# Side-chain swaps in a minibinder against an Aeromonas GIY-YIG nuclease family protein

Target sequence: MNNYIYIMVVVDPSTSEPLYLKVGKTTNLKNRLQTLHNNSIYNFELVKSWVSSSEKQIHNAEQYIHKNFKRVYNEDIIMNIYQGQNEIHDFDNLEKINDFLNRTFGVIWSENHDCITPKRKTIRTPCISTIQQRLSMYRYNECKVMLNH

Starting minibinder, 85 residues: QRPVVLSVKIIARDSSGRPELVLARFRDPQGRLKNATIDPRLGAAFVGGARARAERLSPRRIRVTYRDPDTGEIRQVIVDLRLNQ

Computed backbone of the complex, before any changes:
Amino acid sequence: MNNYIYIMVVVDPSTSEPLYLKVGKTTNLKNRLQTLHNNSIYNFELVKSWVSSSEKQIHNAEQYIHKNFKRVYNEDIIMNIYQGQNEIHDFDNLEKINDFLNRTFGVIWSENHDCITPKRKTIRTPCISTIQQRLSMYRYNECKVMLNH
Amino acid sequence: QRPVVLSVKIIARDSSGRPELVLARFRDPQGRLKNATIDPRLGAAFVGGARARAERLSPRRIRVTYRDPDTGEIRQVIVDLRLNQ
């Protein structure tokens, strides 16, 4: 059974500008891409994936990345990414994350994946009150951090 | 008509300093903006997340061959690594 850890670029579909990275794991890259696109205003473009038969090795690598490369969580992410929004990383960390995964799993380019960006017919947007609650909590936490400095 | 490359960034290099992962932004002949992600050593690429091929033409120039999803036509874009920011 193949387990994948992946890097995708989160892009604004109107400009194709790379905004962030999405780092995650899956047993099925095509299904994961579809789920992300059904739950986001933004597109996700696969950059690279690594494969292992060890689910534990993949999980540990994902946890290491999320712990050691500070994640990004802001109002833009809350407004536009509705699943996987807690696994977003700064685009400028792409080289460092790529280097870590190459050292861990070897240099692998996934030539065997047909990872076409899926067409989206609907976006499964959370209700407005859920988004508003997330924004309010985020703004409260930002204010609390500034006051404690 | 050839696509126009707007920017090139070498994201990663191997231990010998050669480009391992390249990101290029380009405008296709119809004016649409696209990204190419390229591994020049493996001759592999993605354009807009869709599978494509890469061929090294010279030390600094890579030809990316992709299928235009709007027309079905096979198109090419030349990525010049000298544009690296």
């Amino acid at each position: 059974m193949n387990n994948y850890i992946y890097i995708m670029v989160v892009v604004d579909p109107s400009t194709s500008e790379p905004l962030y990275l999405k780092v995650g794991k899956t047993t099925n890259l095509k299904n994961r891409l579809q789920t992300l696109h059904n739950n986001s205003i933004y597109n996700f473009e696969l950059v690279k994936s690594w494969v292992s038969s060890s689910e534990k090795q993949i999980h540990n690598a994902e946890q290491y990345i999320h712990k050691n490369f500070k994640r990004v969580y802001n109002e833009d992410i809350i407004m536009n990414i509705y699943q996987g929004q807690n696994e977003i990383h700064d685009f400028d960390n792409l080289e460092k994350i790529n280097d870590f995964l190459n050292r861990t799993f070897g240099v692998i380019w996934s030539e065997n994946h047909d990872c076409i960006t899926p067409k989206r017919k609907t976006i499964r947007t959370p209700c407005i009150s859920t988004i508003q609650q997330r924004l309010s909590m985020y703004r409260y936490n930002e204010c609390k951090v500034m006051l404690n400095h | 008509q050839r696509p126009v490359v707007l920017s090139v960034k070498i994201i990663a290099r191997d231990s010998s300093g050669r480009p391992e992962l390249v990101l290029a932004r380009f405008r296709d002949p119809q004016g649409r903006l696209k990204n190419a992600t390229i591994d020049p050593r493996l001759g592999a690429a993605f354009v807009g997340g869709a599978r494509a091929r890469a061929e090294r033409l010279s030390p600094r120039r890579i030809r990316v061959t992709y299928r235009d999803p709007d027309t079905g036509e096979i198109r090419q874009v030349i990525v010049d690594l000298r544009l690296n920011q």

The target is a GIY-YIG nuclease family protein from Aeromonas, or possibly one domain of it. Its site includes a strand segment from E45 to K48, helical residues from F91 to N102, and loops carrying T15, S16, W109 and C115 to T117. The binder meets this surface mainly with its strands.

Every structure and outcome here comes from computation, and no affinity has been measured. Each round makes one swap in the parent sequence, the best binder so far, and only a swap that improves the prediction is carried forward.

## Round 1: K to W at position 9

Binder K9, on the first strand, has no lasting contact with the target. With tryptophan here, predicted binding is weaker. The variant has no reliably modelled pose, so contacts cannot explain the loss.

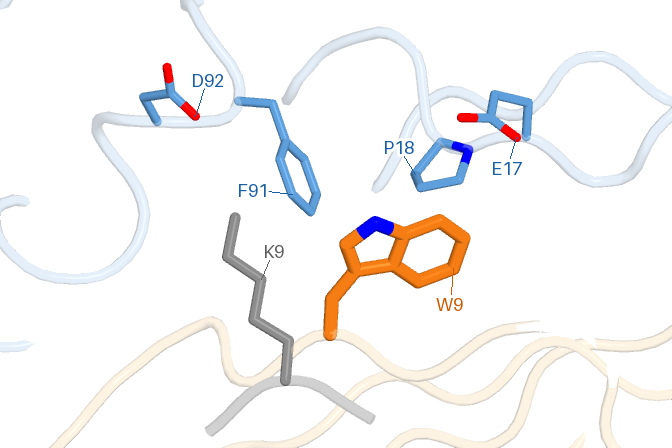
K to W at position 9 near target E17, P18, F91 and D92, with the old side chain gray, the new one orange and target residues blue. These views use one predicted model apiece and draw its polar contacts as dashes; the description keeps to bonds found in a majority of the models.

## Round 2: G to V at position 49

Binder G49 sits in a loop and grazes target E45, C115 and I116. Valine is predicted to diminish binding, and the binder's placement becomes uncertain. A branched side chain may lack room here, or the loop may need backbone angles that favor glycine.

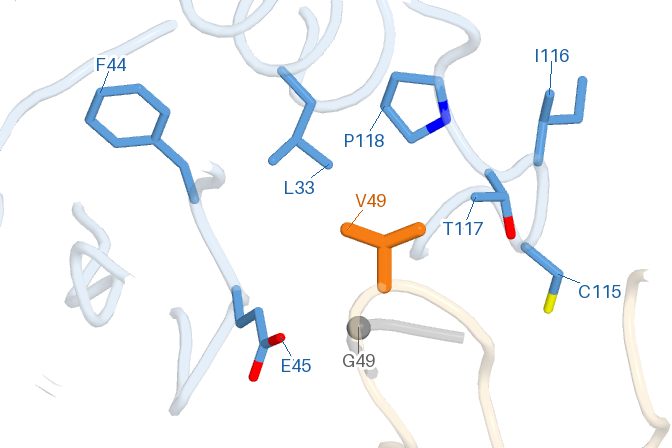
G to V at position 49, with target residues including E45, C115, I116 and T117.

## Round 3: K to R at position 34

On the third strand, binder K34 only brushes target S16. Predicted affinity is essentially unchanged, and the parent sequence keeps lysine. Arginine makes the same marginal contact, which likely gives little reason to prefer either positive side chain.

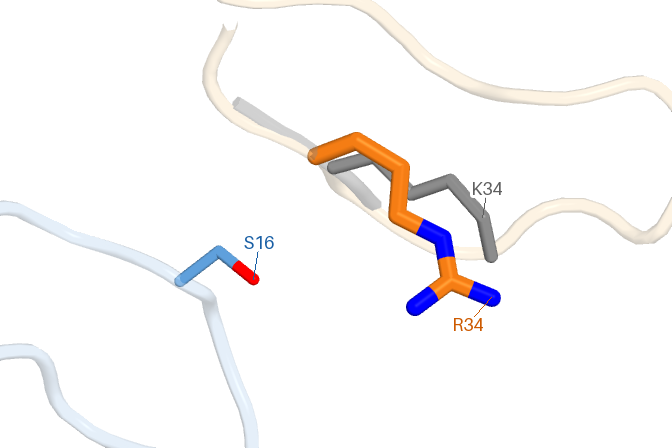
K to R at position 34 beside target S16.

## Round 4: A to V at position 44

Binder A44, on the fourth strand, rests against target W109. The swap leaves predicted binding about level and is set aside. Valine meets the same tryptophan, and its extra carbons apparently add little.

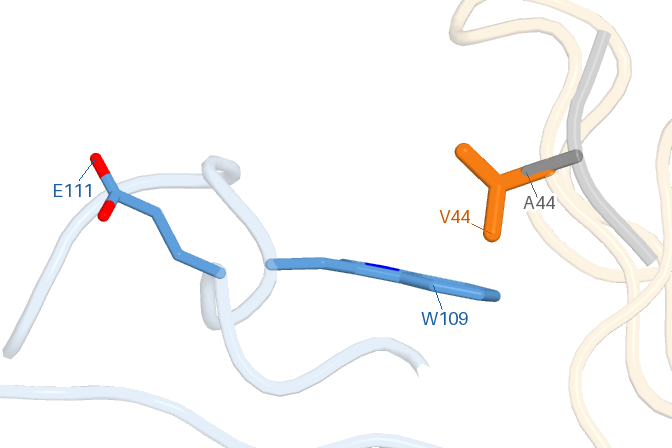
A to V at position 44 with target W109 and E111.

## Round 5: A to S at position 50

Binder A50, on the fifth strand, lightly touches target C115 and I116. Serine is predicted to boost binding greatly and enters the parent sequence.

S50 hydrogen bonds to the backbone of target T117, and neighboring binder R51 gains a backbone-to-backbone hydrogen bond with target C115. The small hydroxyl probably helps align this strand with the target loop so that the main chains can pair.

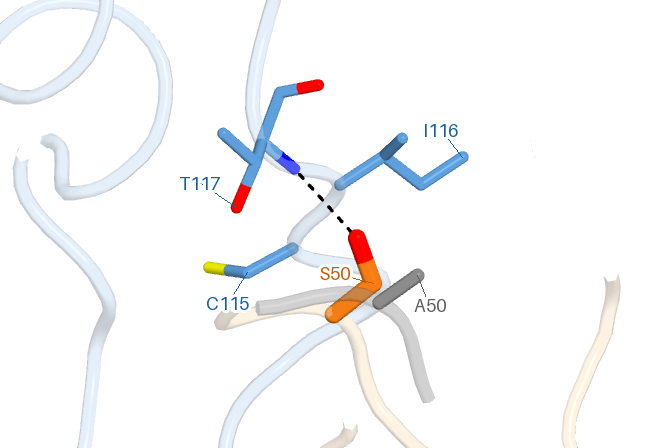
A to S at position 50 with target C115, I116 and T117.

## Round 6: D to I at position 39

In the current parent sequence, binder loop residue D39 makes only glancing contact with target K48. Predicted affinity is far lower with isoleucine, and no dependable pose emerges. So light a contact does not explain the drop, though aspartate may support the loop's shape or complement the nearby positive charge.

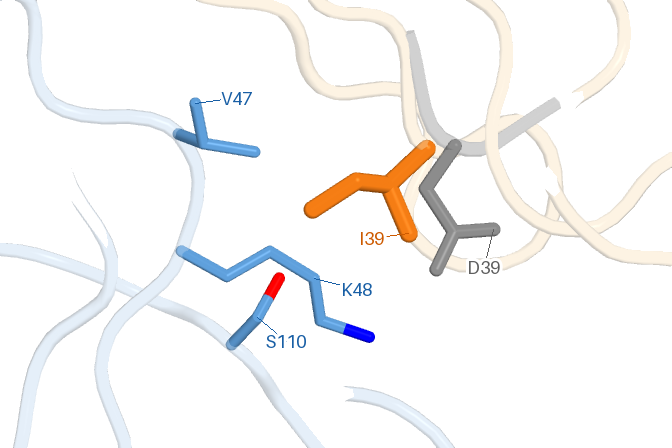
D to I at position 39, overlaid on the parent pose near target V47, K48 and S110.

## Round 7: E to R at position 20

Binder E20, on the second strand, forms a salt bridge with target K48 and a hydrogen bond with N102, while lying near the target's similarly charged D99. Arginine is predicted to destabilize the complex severely. The variant cannot be placed with confidence. Reversing the charge likely turns attraction to K48 into repulsion, outweighing any benefit near D99.

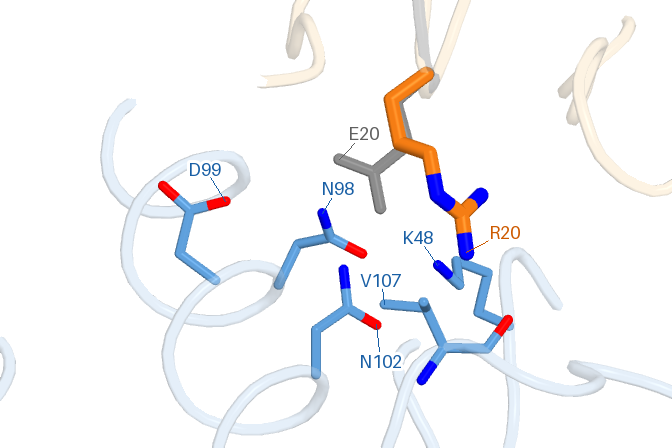
E to R at position 20, overlaid on the parent pose near target K48, N98, D99 and N102.

## Round 8: L to K at position 21

Binder L21, also on the second strand, nestles against target V47 and L94. Predicted binding is much weaker with lysine, and the bound arrangement is unresolved. The likely cost is stripping water from a charged group to put it between nonpolar residues.

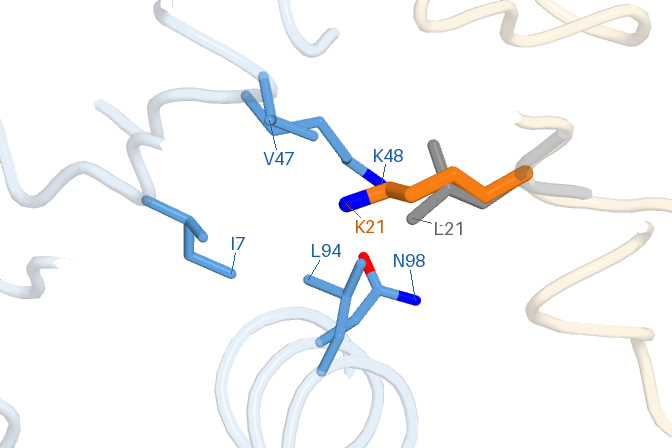
L to K at position 21, overlaid on the parent pose near target V47, K48, L94 and N98.

## Round 9: L to G at position 42

Binder L42 leans on target W109 from a loop. Glycine is predicted to stabilize the complex and is carried forward.

G42 has no persistent target contact, but binder L21 and D39 now lie against W109, and binder E20 is no longer close to target D99. Removing the side chain may let the loop relax and its neighbors fit better, so that giving up one contact benefits the wider interface.

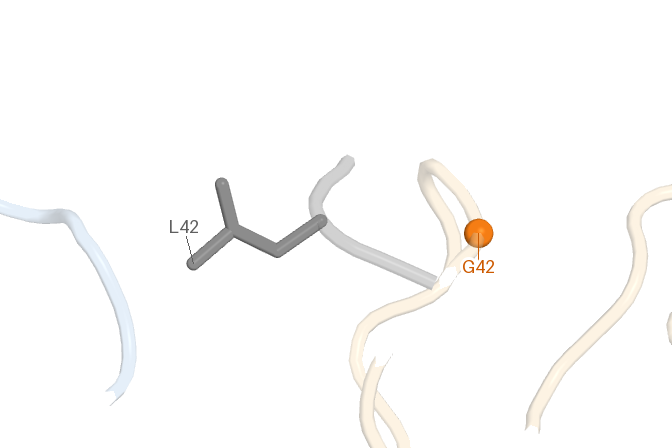
L to G at position 42, with the old binder overlaid on the new pose and no target residue close enough to draw.

## Round 10: F to H at position 46

Binder F46, on the fourth strand, contacts target L46, V47 and W109. Predicted affinity is higher with histidine, which joins the parent sequence.

H46 still sits against L46 and W109 and adds a hydrogen bond to the backbone of target V47. Its ring probably suits this spot by offering both a flat packing surface and a polar partner for the main chain.

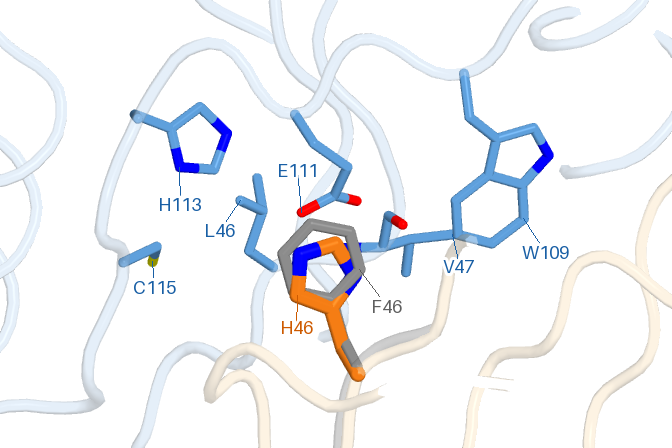
F to H at position 46, with target residues including L46, V47 and W109.

## Round 11: S to F at position 50

Binder S50 now hydrogen bonds to both the backbone and side chain of target T117. The swap is predicted to diminish binding, so serine stays.

Phenylalanine presses against target I116 and T117, but the serine's hydrogen bonds disappear, as does the backbone bond between binder R51 and target C115. Added nonpolar contact seems a poor replacement for that pairing.

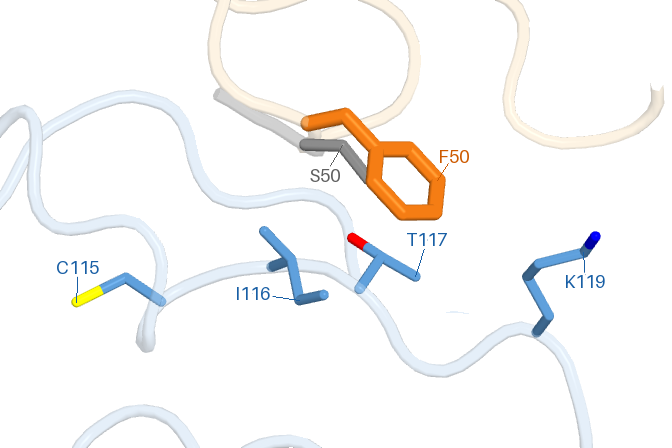
S to F at position 50 with target C115, I116, T117 and K119.

## Round 12: D to K at position 39

Binder D39 now lies against target W109. With lysine, predicted binding is far weaker and no trustworthy pose is found. Both a hydrophobic and a positive replacement fare badly, suggesting that the loop depends on aspartate's charge or short polar shape, although the contacts do not say which.

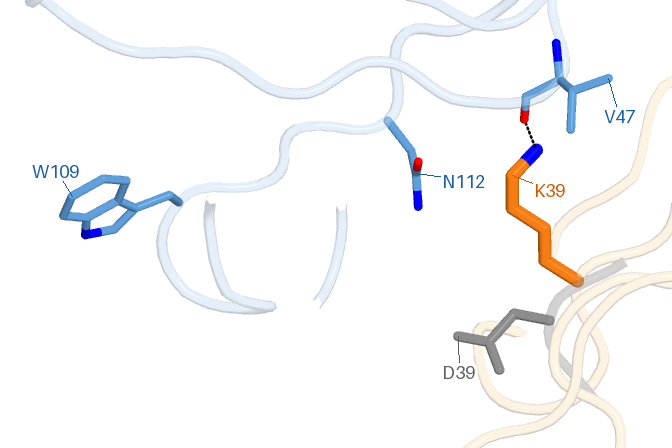
D to K at position 39 with target V47, W109 and N112.

## Round 13: T to S at position 37

Binder T37, on the third strand, rests on target V47. Predicted binding is stronger with serine, and the parent sequence takes the swap.

S37 keeps that contact and adds a hydrogen bond to the V47 backbone. Binder L23 gains contact with target L94, while binder L21 loses contact with target K48. Dropping threonine's methyl group may free the hydroxyl to turn toward the main chain.

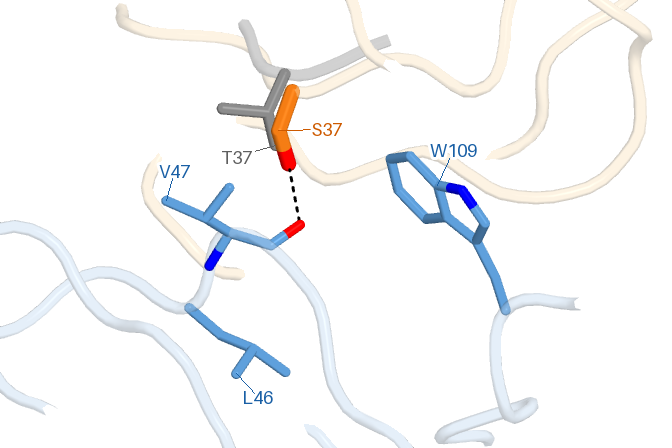
T to S at position 37 with target L46, V47 and W109.

## Round 14: E to D at position 20

Binder E20 now pairs its salt bridge to target K48 with hydrogen bonds to target N98, N102 and W109. Predicted affinity holds about steady with aspartate, and glutamate is retained.

D20 keeps the bonds to N98 and N102 but loses the other two interactions. It also sits near target D99, and binder R41 approaches target K48, both like-charge pairs. These contacts do not explain the even result, though negative charge here may matter more than a particular salt bridge.

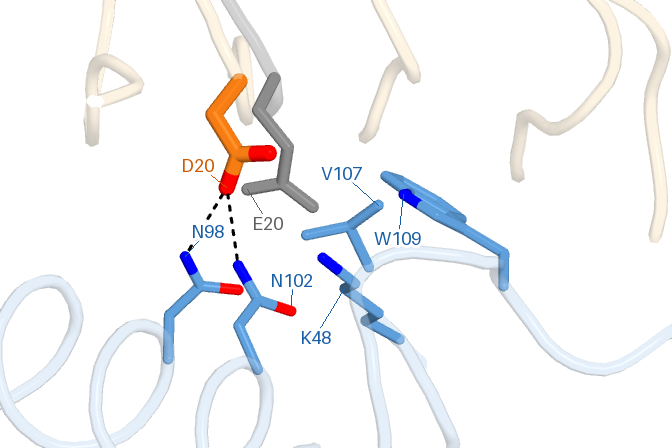
E to D at position 20 with target K48, N98, N102 and W109.

## Round 15: L to K at position 23

Binder L23, on the second strand, tucks against target F91 and L94. Lysine is predicted to diminish binding sharply, leaving the binder without a convincing pose. As at binder position 21, a charge is probably costly against a hydrophobic patch.

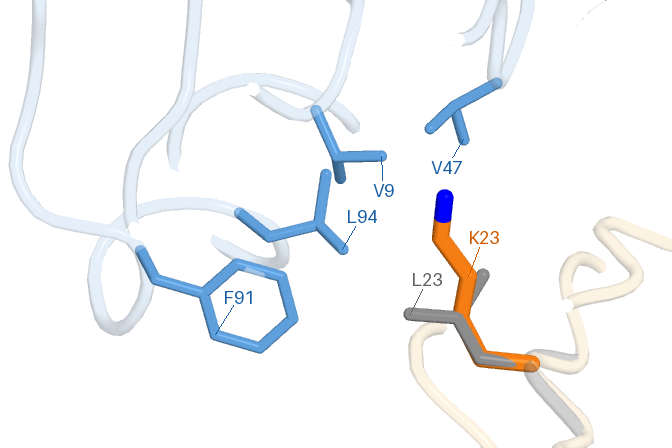
L to K at position 23, overlaid on the parent pose near target V9, V47, F91 and L94.

## Round 16: L to M at position 23

The same binder leucine, touching target F91 and L94, becomes methionine. Predicted binding is comparable, so leucine remains. M23 contacts target V47 instead, which suggests that this position needs nonpolar character more than one exact set of partners.

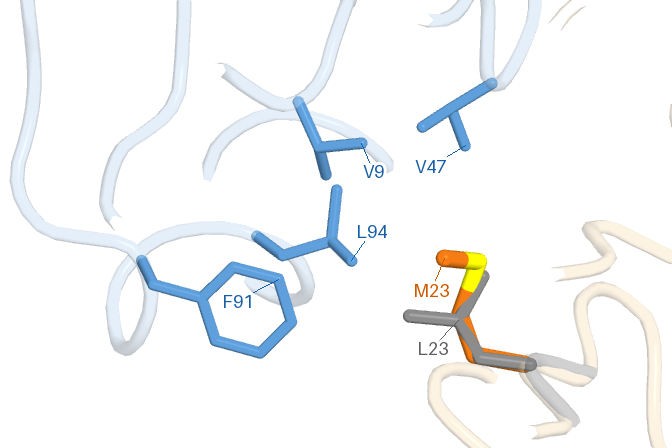
L to M at position 23 with target V9, V47, F91 and L94.

## Round 17: L to A at position 33

Binder L33, on the third strand, hydrogen bonds through its backbone to target S16. Alanine makes no appreciable difference to predicted affinity and is not adopted.

The backbone bond survives, likely explaining why the larger side chain is dispensable. Elsewhere, binder A44 gains packing and a backbone hydrogen bond with target E111, while binder R51 loses contact with target H113.

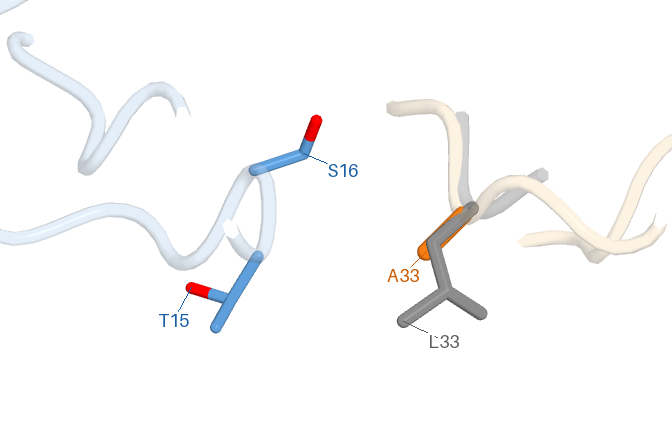
L to A at position 33 with target T15 and S16.

## The resulting design

The best design carries four swaps: A to S at position 50, L to G at position 42, F to H at position 46 and T to S at position 37. Its predicted binding is far stronger than that of the starting minibinder, and its interface is modelled with confidence.

Final sequence: QRPVVLSVKIIARDSSGRPELVLARFRDPQGRLKNASIDPRGGAAHVGGSRARAERLSPRRIRVTYRDPDTGEIRQVIVDLRLNQ

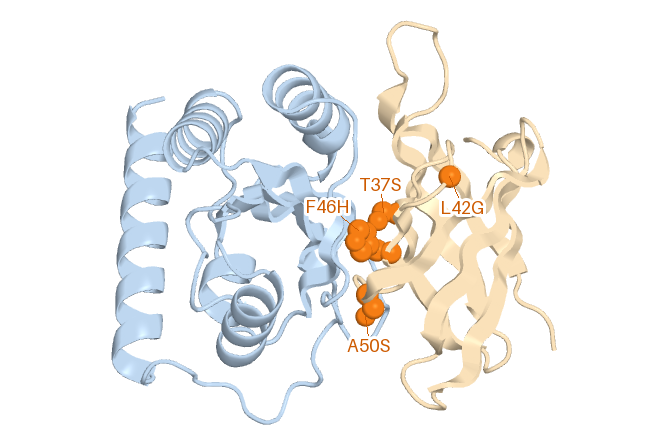
The whole final complex, with the target pale blue, the binder pale orange and the side chains that differ from the start as orange spheres.

## What this target wants from a binder

The predictions favor polar side chains that reach the target's backbone. Binder S37 and H46 both hydrogen bond to target V47 while keeping nonpolar contacts, and binder S50 bonds to target T117 beside the main-chain pairing of binder R51 with target C115.

They also favor nonpolar side chains at binder positions 21 and 23, facing the target patch around V47, F91 and L94, with leucine or methionine serving at 23. Binder position 20 suits an acidic residue of either length near target K48, N98 and N102. In the binder loop beside target W109, aspartate at 39 and glycine at 42 are the preferred residues among those tried.

The predictions argue against lysine at binder positions 21, 23 or 39, arginine at 20 and isoleucine at 39. They also disfavor added bulk in the form of tryptophan at 9, valine at 49 or phenylalanine at 50. Binder positions 33, 34 and 44 tolerate the swaps tested, with no predicted gain in binding.